Redesigning a nanobody against a flavodoxin-like protein

The target is a flavodoxin-like domain-containing protein from an unclassified Alkalibacterium.

Target sequence: MMRTLIVYATKYGSTEKFAHLLGDKLHDDVDYLEVKSSVNKDLIHFDTIIIGGPIYMGQIRKDITSFCEDHLEMLKSKRLGLFVCGMQNEDVIKDELQSSFPSELIQQASVTAHFGGQFQFEDMSFFDKAITKKIVKISSDYSDVREETIKAFAQTMNTKVDD

Starting nanobody, numbered sequentially along the chain: QVKLEESGGGSVQAGGSLRLSCAASGHNARPVSMGWFRQVPGKEREGVARIVPRSGSTWYADSVRDRFTISQDNAKNTVYLQMNSLKLEDTAIYYCTLQYTPPGIPLLYYNVWGQGTQVTVSS

Predicted starting complex, target first:
């Protein structure tokens, strides 16, 4: 039985929503793992691993980078997909996506992508609101769900290479 | 689908040189990263060299720095690895790798691997 694990970290709930939007498009059985701190998960039972997290101020959540580093050797043996979420700025995000995961995993993955961003501005901390207003120039609720990108990502992960 | 065609491998005596080539063909996609990995039997794959076609930025593993040079021909979607001062420890299967974006779907990147080419360095 082919099994997929979607590993994600989230701060305000949006990355979890993107993980489930993706999972709903996958053909295999899908399990979800939210990484909140140092979590050891036995990955041996999964054929496919998909890892995603939010980018804030140019950096993906450390929970994700720690998970990748702690499981690097096992992840290198898996079919891999990687995604990030965040606010719209395609030029900045191109570089951030390529640096958000260990270089070996970026190159190992079948596909990497940015799924867009979604947040409720009033739910953010005071500092995150200030940063969002001043640096990103957004001061209201934001939603940019890149459905075509999520669908293409899922199609790649649904395509199997027979042994 | 993008396909990678590797060439230039073979046998050479220590101290010699080889030049690997990797041509990408197929889709109209533009490469965003190209490079080489190698695998010694019984060991894990390791990165060798990488180039970003748009900026020309390069990276090299410490074990090959100053001996190997990665370069590109963007008109032909081809990357080269010039390997000089070859050592016995450079014996491996060398894999070309490429990352590209399909047309019409921004911020989605596919990764493709070549089938590998054998490089053998003898004393």
């Amino acid at each position: 039985m082919m099994r997929t694990l979607i590993v994600y970290a989230t701060k305000y709930g949006s990355t979890e929503k993107f993980a489930h939007l993706l999972g709903d498009k996958l053909h295999d059985d899908v399990d979800y793992l939210e990484v909140k701190s140092s979590v050891n998960k036995d990955l041996i039972h999964f054929d496919t691993i998909i890892i995603g997290g939010p980018i804030y101020m140019g950096q993906i959540r450390k929970d994700i980078t720690s998970f990748c580093e702690d499981h690097l050797e096992m992840l290198k043996s898996k079919r891999l997909g990687l995604f990030v979420c965040g606010m719209q700025n395609e030029d900045v995000i191109k570089d951030e996506l390529q640096s958000s995961f260990p270089s070996e995993l970026i190159q190992q993955a079948s596909v990497t992508a940015h799924f867009g961003g979604q947040f409720q501005f009033e739910d953010m901390s005071f500092f995150d609101k200030a940063i969002t207003k001043k640096i990103v120039k957004i001061s209201s609720d934001y939603s940019d769900v890149r459905e075509e990108t999520i669908k293409a990502f899922a199609q790649t992960m649904n395509t199997k290479v027979d042994d | 689908q993008v396909k990678l065609e590797e060439s230039g491998g073979g046998s050479v005596q220590a101290g010699g040189s080889l030049r690997l080539s990797c041509a990408a063909s197929g889709h109209n996609a533009r490469p965003v990263s190209m490079g080489w990995f190698r695998q010694v039997p019984g060991k894990e794959r390791e990165g060798v060299a990488r180039i970003v076609p748009r900026s020309g930025s390069t990276w090299y593993a410490d074990s090959v720095r100053d001996r190997f040079t990665i370069s590109q021909d963007n008109a032909k979607n081809t990357v080269y690895l010039q390997m000089n001062s070859l050592k016995l420890e450079d014996t491996a299967i060398y894999y070309c790798t490429l990352q590209y974006t399909p047309p019409g779907i921004p911020l989605l990147y596919y990764n493709v691997w070549g089938q590998g080419t054998q490089v053998t360095v003898s004393s």

All structures and effects on binding described here are computed predictions, and none has been tested by experiment.

Trial 1. What does p.Arg54Tyr + p.Leu107Lys + p.Asn111Val do to the starting nanobody?

Result: The modelled interaction gets weaker, so the starting design remains the template, the best design so far. The variant cannot be placed reliably on the target. Binder Leu107 originally lies against target Glu90, Ile93, Lys94 and His114, where lysine might be repelled by Lys94, while valine cannot replace the side-chain hydrogen bonds of binder Asn111.

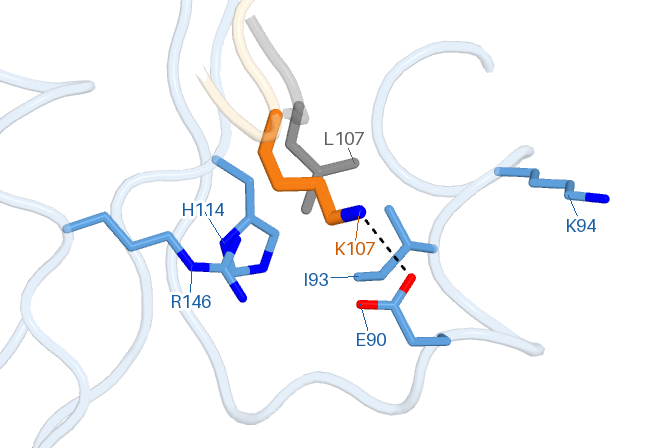
Close-up of p.Leu107Lys, with the old side chain gray, the new one orange, and target residues including Glu90, Ile93 and Lys94 blue. The close-ups each come from a single predicted structure, whose polar contacts are dashed; the discussion ignores those that don't recur across predictions.

Trial 2. What happens with p.Leu108Ile?

Result: The predicted effect is positive, and this becomes the template. In the binder's CDR3 loop, Ile108 keeps leucine's hydrophobic contacts with target Val111, Ala113, Ala152 and Phe153 but leaves Thr149. Its neighbours Leu107 and Tyr109 gain contacts with target Arg146 and Lys94, respectively. Isoleucine favors an extended backbone, which may suit a segment paired with a target strand.

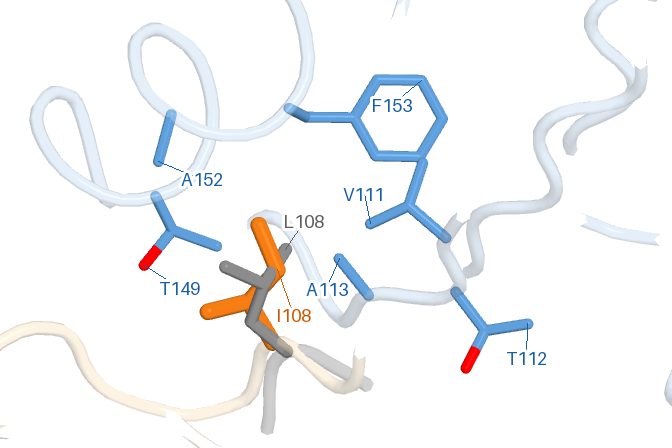
The p.Leu108Ile substitution beside target Val111, Ala113, Ala152 and Phe153.

Trial 3. How does p.Val32Ser + p.Asn111Tyr fare?

Result: It is expected to be a much weaker binder and is dropped. No dependable bound arrangement emerges. In the template, binder Val32 touches target Lys94, and binder Asn111 hydrogen-bonds to the backbone of target Ile106 and Ala109. A bulky ring may fit that polar site poorly.

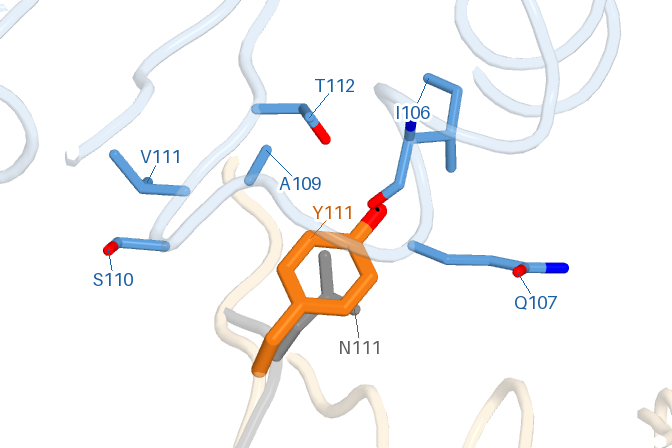
The p.Asn111Tyr substitution with target Ile106, Ala109 and Ser110.

Trial 4. What about p.Tyr109Asn + p.Tyr110Phe + p.Asn111Arg?

Result: The predicted effect is strongly negative, and the template stands. The binding geometry is too uncertain to read. One possible cause is that small, polar asparagine cannot cover target Lys94 and Leu97 as binder Tyr109 does.

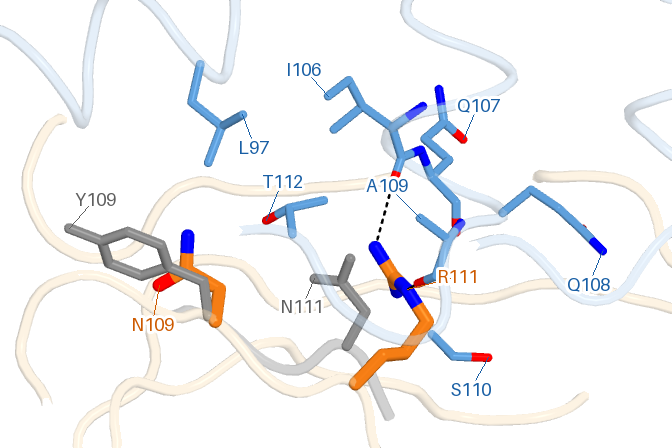
The p.Asn111Arg and p.Tyr109Asn substitutions near target Leu97, Gln107 and Ser110.

Trial 5. What does p.Tyr110Phe do alone?

Result: The modelled interaction is essentially unchanged, so the template keeps tyrosine. Either ring rests on target Val111 and Thr156, suggesting that the hydroxyl adds little.

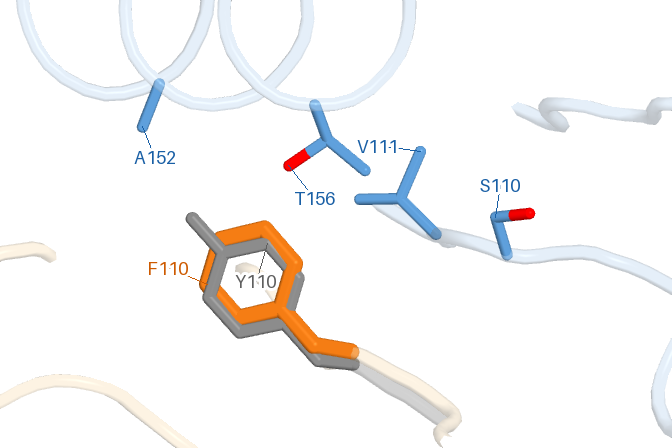
The p.Tyr110Phe substitution beside target Val111 and Thr156.

Trial 6. What follows from p.Leu107Tyr + p.Tyr110Ile?

Result: The modelled interaction gets stronger, and both substitutions enter the template. Binder Tyr107 keeps the backbone hydrogen bond to target His114 and the packing against Glu90, Ile93 and Arg146, and adds a hydrogen bond to Glu90. Binder Ile110 only grazes the target, and framework Trp113 loses its hold on target Gln107. The contacts point to Tyr107, though neither substitution is tested alone.

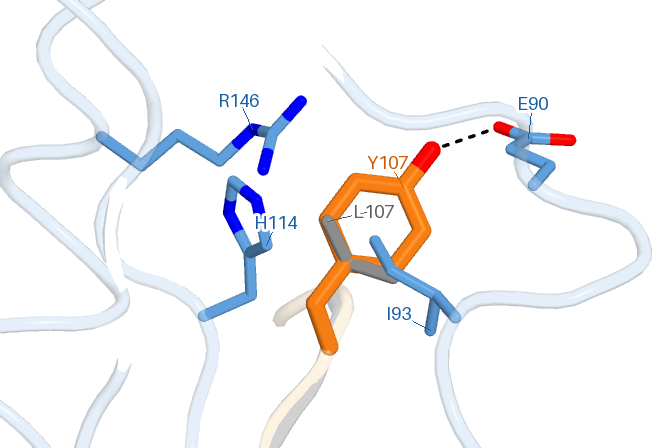
The p.Leu107Tyr substitution among target Glu90, Ile93, His114 and Arg146.

Trial 7. How does the template respond to p.Val52Asp + p.Ile105Leu + p.Asn111Arg?

Result: The variant is expected to be a stronger binder, and all three substitutions carry forward. Binder Arg111 hydrogen-bonds to the target backbone at Gln107 instead of Ala109 and reaches Gln108, while binder Arg50 also engages Gln107. Binder Leu105 shifts from target Thr149 and Ala152 to Glu148, and Asp52 brushes target Lys94. Together these changes apparently outweigh several lost hydrogen bonds, including the one from binder Tyr107 to target Glu90.

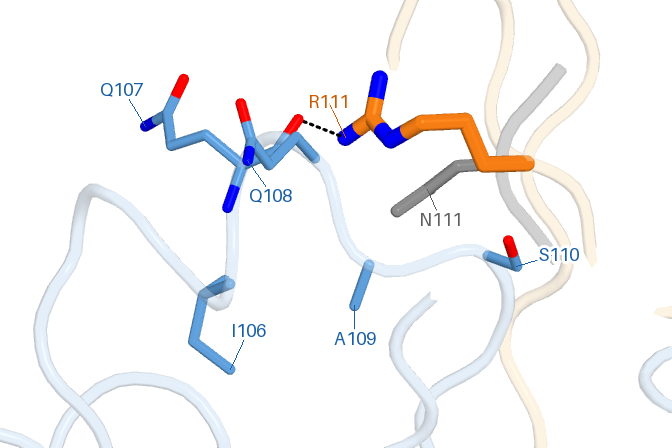
The p.Asn111Arg substitution with target Gln107, Gln108 and Ser110.

Trial 8. What is the effect of p.Val32Ala + p.Arg50Ala + p.Arg111Gln?

Result: The predicted effect is negative, leaving the template as it is. Binder Ala50 loses arginine's hydrogen bond and packing with target Gln107. Binder Gln111 keeps the hydrogen bonds to the target backbone but no longer lies against Gln108. A new bond from the backbone of binder Ala32 to target Lys94 seems not to compensate.

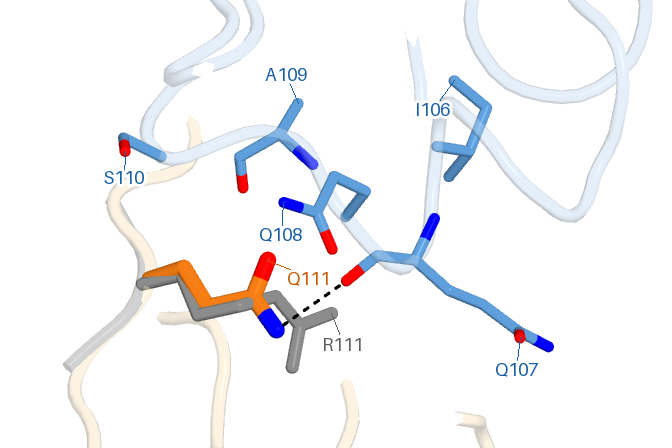
The p.Arg111Gln substitution near target Gln107, Gln108 and Ser110.

Trial 9. What comes of p.Arg50Lys + p.Pro106Ala + p.Arg111Phe?

Result: The modelled interaction gets weaker, and the variant is set aside. Despite its positive charge, binder Lys50 does not hold target Gln107. Binder Phe111 loses the hydrogen bond to that residue's backbone and the contact with target Gln108, while Ala106 only skims target Thr149. Arginine's reach and hydrogen-bond donors are probably missed.

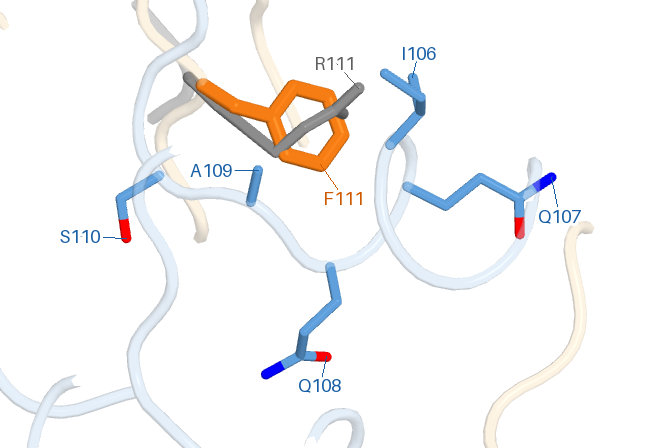
The p.Arg111Phe substitution beside target Gln107, Gln108 and Ser110.

Trial 10. What happens with p.Ile108Phe + p.Ile110Ser + p.Arg111Tyr?

Result: A far weaker binder is expected, so the template stays. With no trustworthy complex to inspect, any explanation is tentative. Phenylalanine may crowd the patch around target Ala113 and Phe153, and tyrosine may fail to replace arginine's bond to the target backbone.

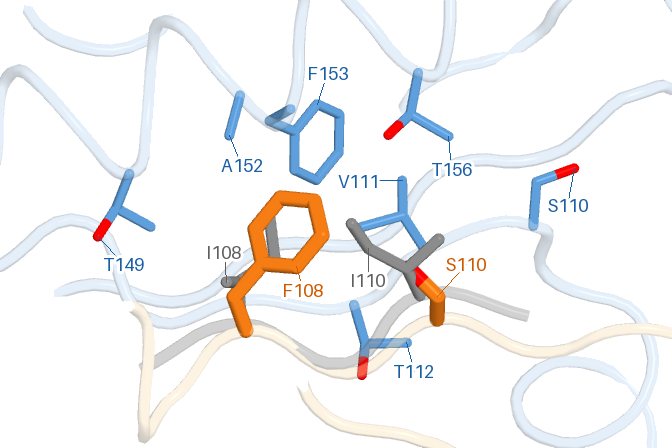
The p.Ile108Phe and p.Ile110Ser substitutions with target Val111, Ala152, Phe153 and Thr156.

Trial 11. How does p.Ile108Thr + p.Tyr109Leu + p.Ile110Arg compare?

Result: The modelled interaction gets much weaker, and nothing is kept. Smaller and more polar, binder Thr108 makes only glancing contact where isoleucine packed, a plausible cause. Binder Leu109 retains target Leu97 but loses Lys94, and Arg110 hardly engages the surface.

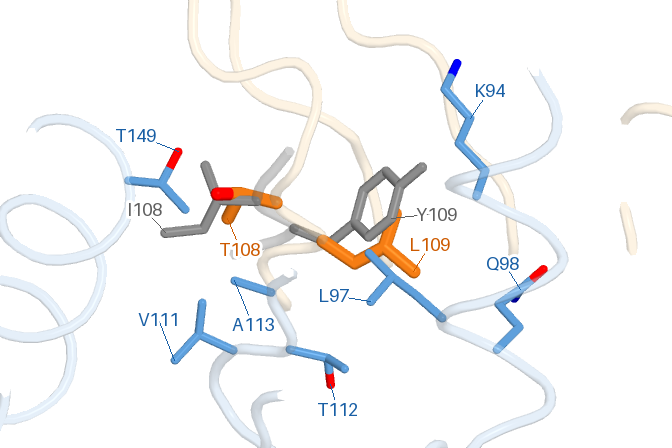
The p.Tyr109Leu and p.Ile108Thr substitutions near target Lys94, Leu97, Val111 and Ala113.

Trial 12. What about p.Tyr107Gln + p.Tyr109Trp + p.Arg111Glu?

Result: The predicted effect is large and negative, and the template holds. The backbone pairing survives, and binder Trp109 even adds target Ala113. However, binder Gln107 loses target Arg146, and binder positions 50 and 111 both lose their hydrogen bonds to target Gln107. Charged glutamate cannot donate to a backbone carbonyl, which may explain part of the loss.

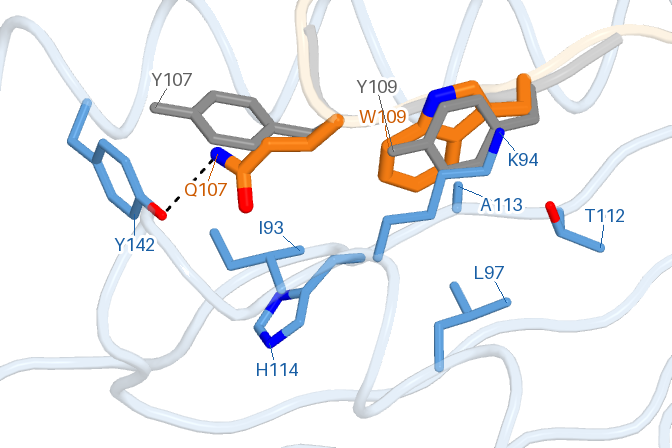
The p.Tyr109Trp and p.Tyr107Gln substitutions among target Ile93, Leu97, Ala113 and His114.

Trial 13. What does p.Pro31Phe + p.Arg54Glu + p.Tyr109Phe do?

Result: The modelled interaction gets stronger, giving a new template. In CDR2, binder Glu54 forms a salt bridge with target Lys94, where arginine had no lasting contact. Binder Phe109 preserves tyrosine's contacts, and Phe31 in CDR1 has no stable target partner. Charge pairing is the likeliest explanation, although it is not isolated and binder Arg30 now also sits near Lys94.

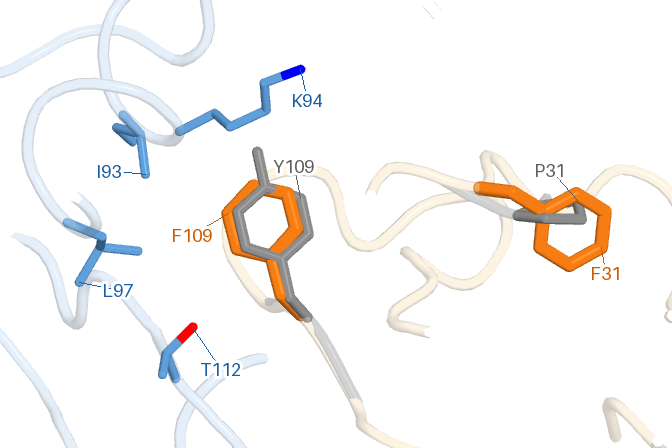
The p.Tyr109Phe and p.Pro31Phe substitutions with target Lys94, Leu97 and Thr112.

Trial 14. What follows from p.Phe109Leu + p.Arg111Gln?

Result: The predicted effect is roughly neutral, and the template is retained. Binder Leu109 trades target Lys94 and Leu97 for Ile93. Binder Gln111 keeps its bonds to the target backbone at Gln107 and Ser110 but not Ile106 or Ala109, though binder Gln99 picks up Ile106. Binder Tyr107 also loses packing, so the contacts do not readily explain the tie.

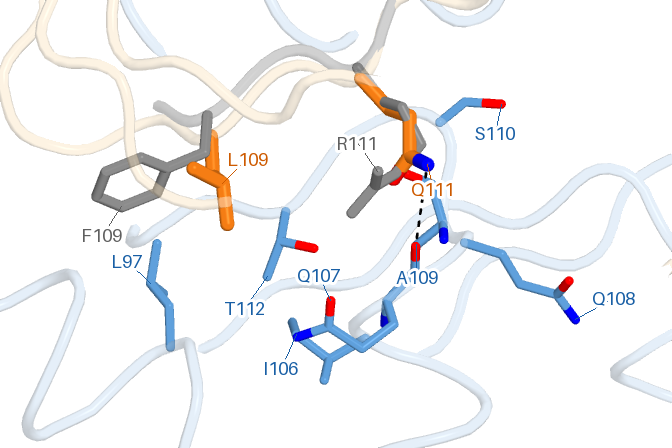
The p.Arg111Gln and p.Phe109Leu substitutions near target Leu97, Gln107 and Ser110.

Trial 15. How does p.Val32Thr + p.Thr101Ser + p.Pro103Ala fare?

Result: It is expected to bind about as well as the template, which stays. Binder Thr32, shaped like valine, still touches target Lys94. Binder positions 101 and 103 make no persistent target contact before or after.

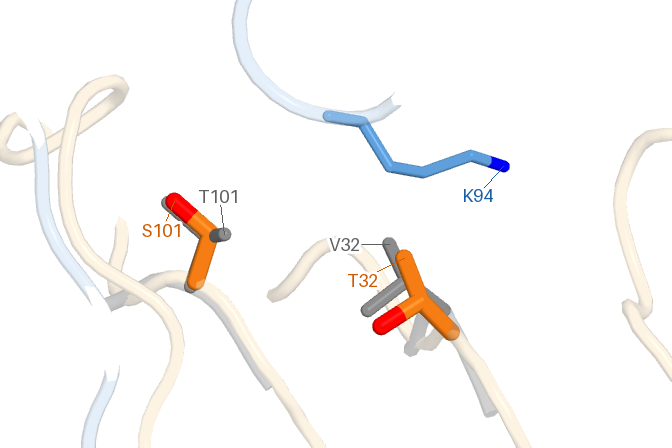
The p.Val32Thr and p.Thr101Ser substitutions with target Lys94.

Trial 16. What is the effect of p.Tyr107Leu + p.Phe109Tyr + p.Arg111Asn?

Result: Restoring these starting residues makes the modelled interaction weaker, and the template is kept. Binder Leu107 loses packing against target Glu90 and His114. Binder Asn111 holds only the backbone of target Ala109 and Ser110, while Tyr109 matches phenylalanine's contacts. The shorter side chains at 107 and 111 probably cover too little surface.

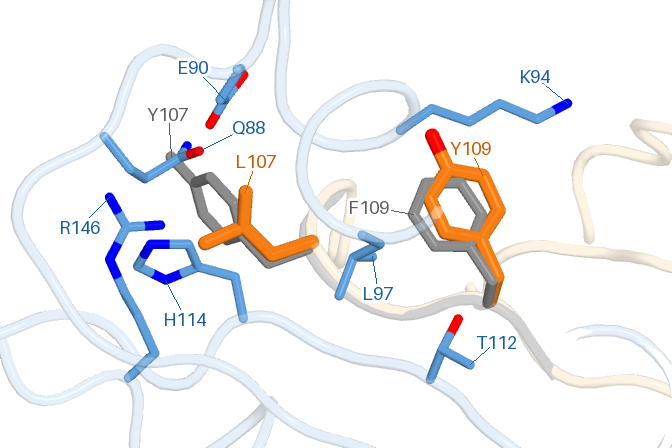
The p.Tyr107Leu and p.Phe109Tyr substitutions among target Glu90, Lys94, Leu97 and His114.

The best design overall comes from trial 13 and is expected to be a much stronger binder than the start. It carries p.Pro31Phe + p.Val52Asp + p.Arg54Glu + p.Ile105Leu + p.Leu107Tyr + p.Leu108Ile + p.Tyr109Phe + p.Tyr110Ile + p.Asn111Arg, and its interface is predicted with confidence.

Final sequence: QVKLEESGGGSVQAGGSLRLSCAASGHNARFVSMGWFRQVPGKEREGVARIDPESGSTWYADSVRDRFTISQDNAKNTVYLQMNSLKLEDTAIYYCTLQYTPPGLPYIFIRVWGQGTQVTVSS

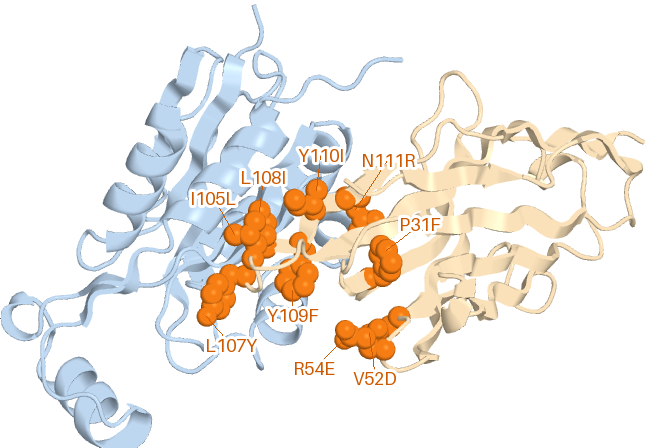
The final complex, with the target pale blue, the binder pale orange and side chains that differ from the start as orange spheres.

The predictions favor a CDR3 whose backbone at positions 107, 109 and 111 pairs with target His114, Thr112 and Ser110. Along this stretch they favor tyrosine at 107, against target Glu90, Ile93 and Arg146, and isoleucine at 108 on the hydrophobic patch, the only gain isolated by a single substitution. Binder position 109 suits a hydrophobic side chain such as phenylalanine, while 110 accepts a ring or isoleucine. Position 111 suits a long hydrogen-bond donor facing the target backbone, preferably arginine, with glutamine tolerated in one combination.

In CDR2, the models favor Arg50 against target Gln107 and acidic residues at 52 and 54, which both form salt bridges with target Lys94 in the final design. Binder choices to avoid, all judged only in combinations, are lysine or glutamine at 107, phenylalanine or threonine at 108, asparagine at 109, aromatics, valine or glutamate at 111, and alanine or lysine in place of Arg50.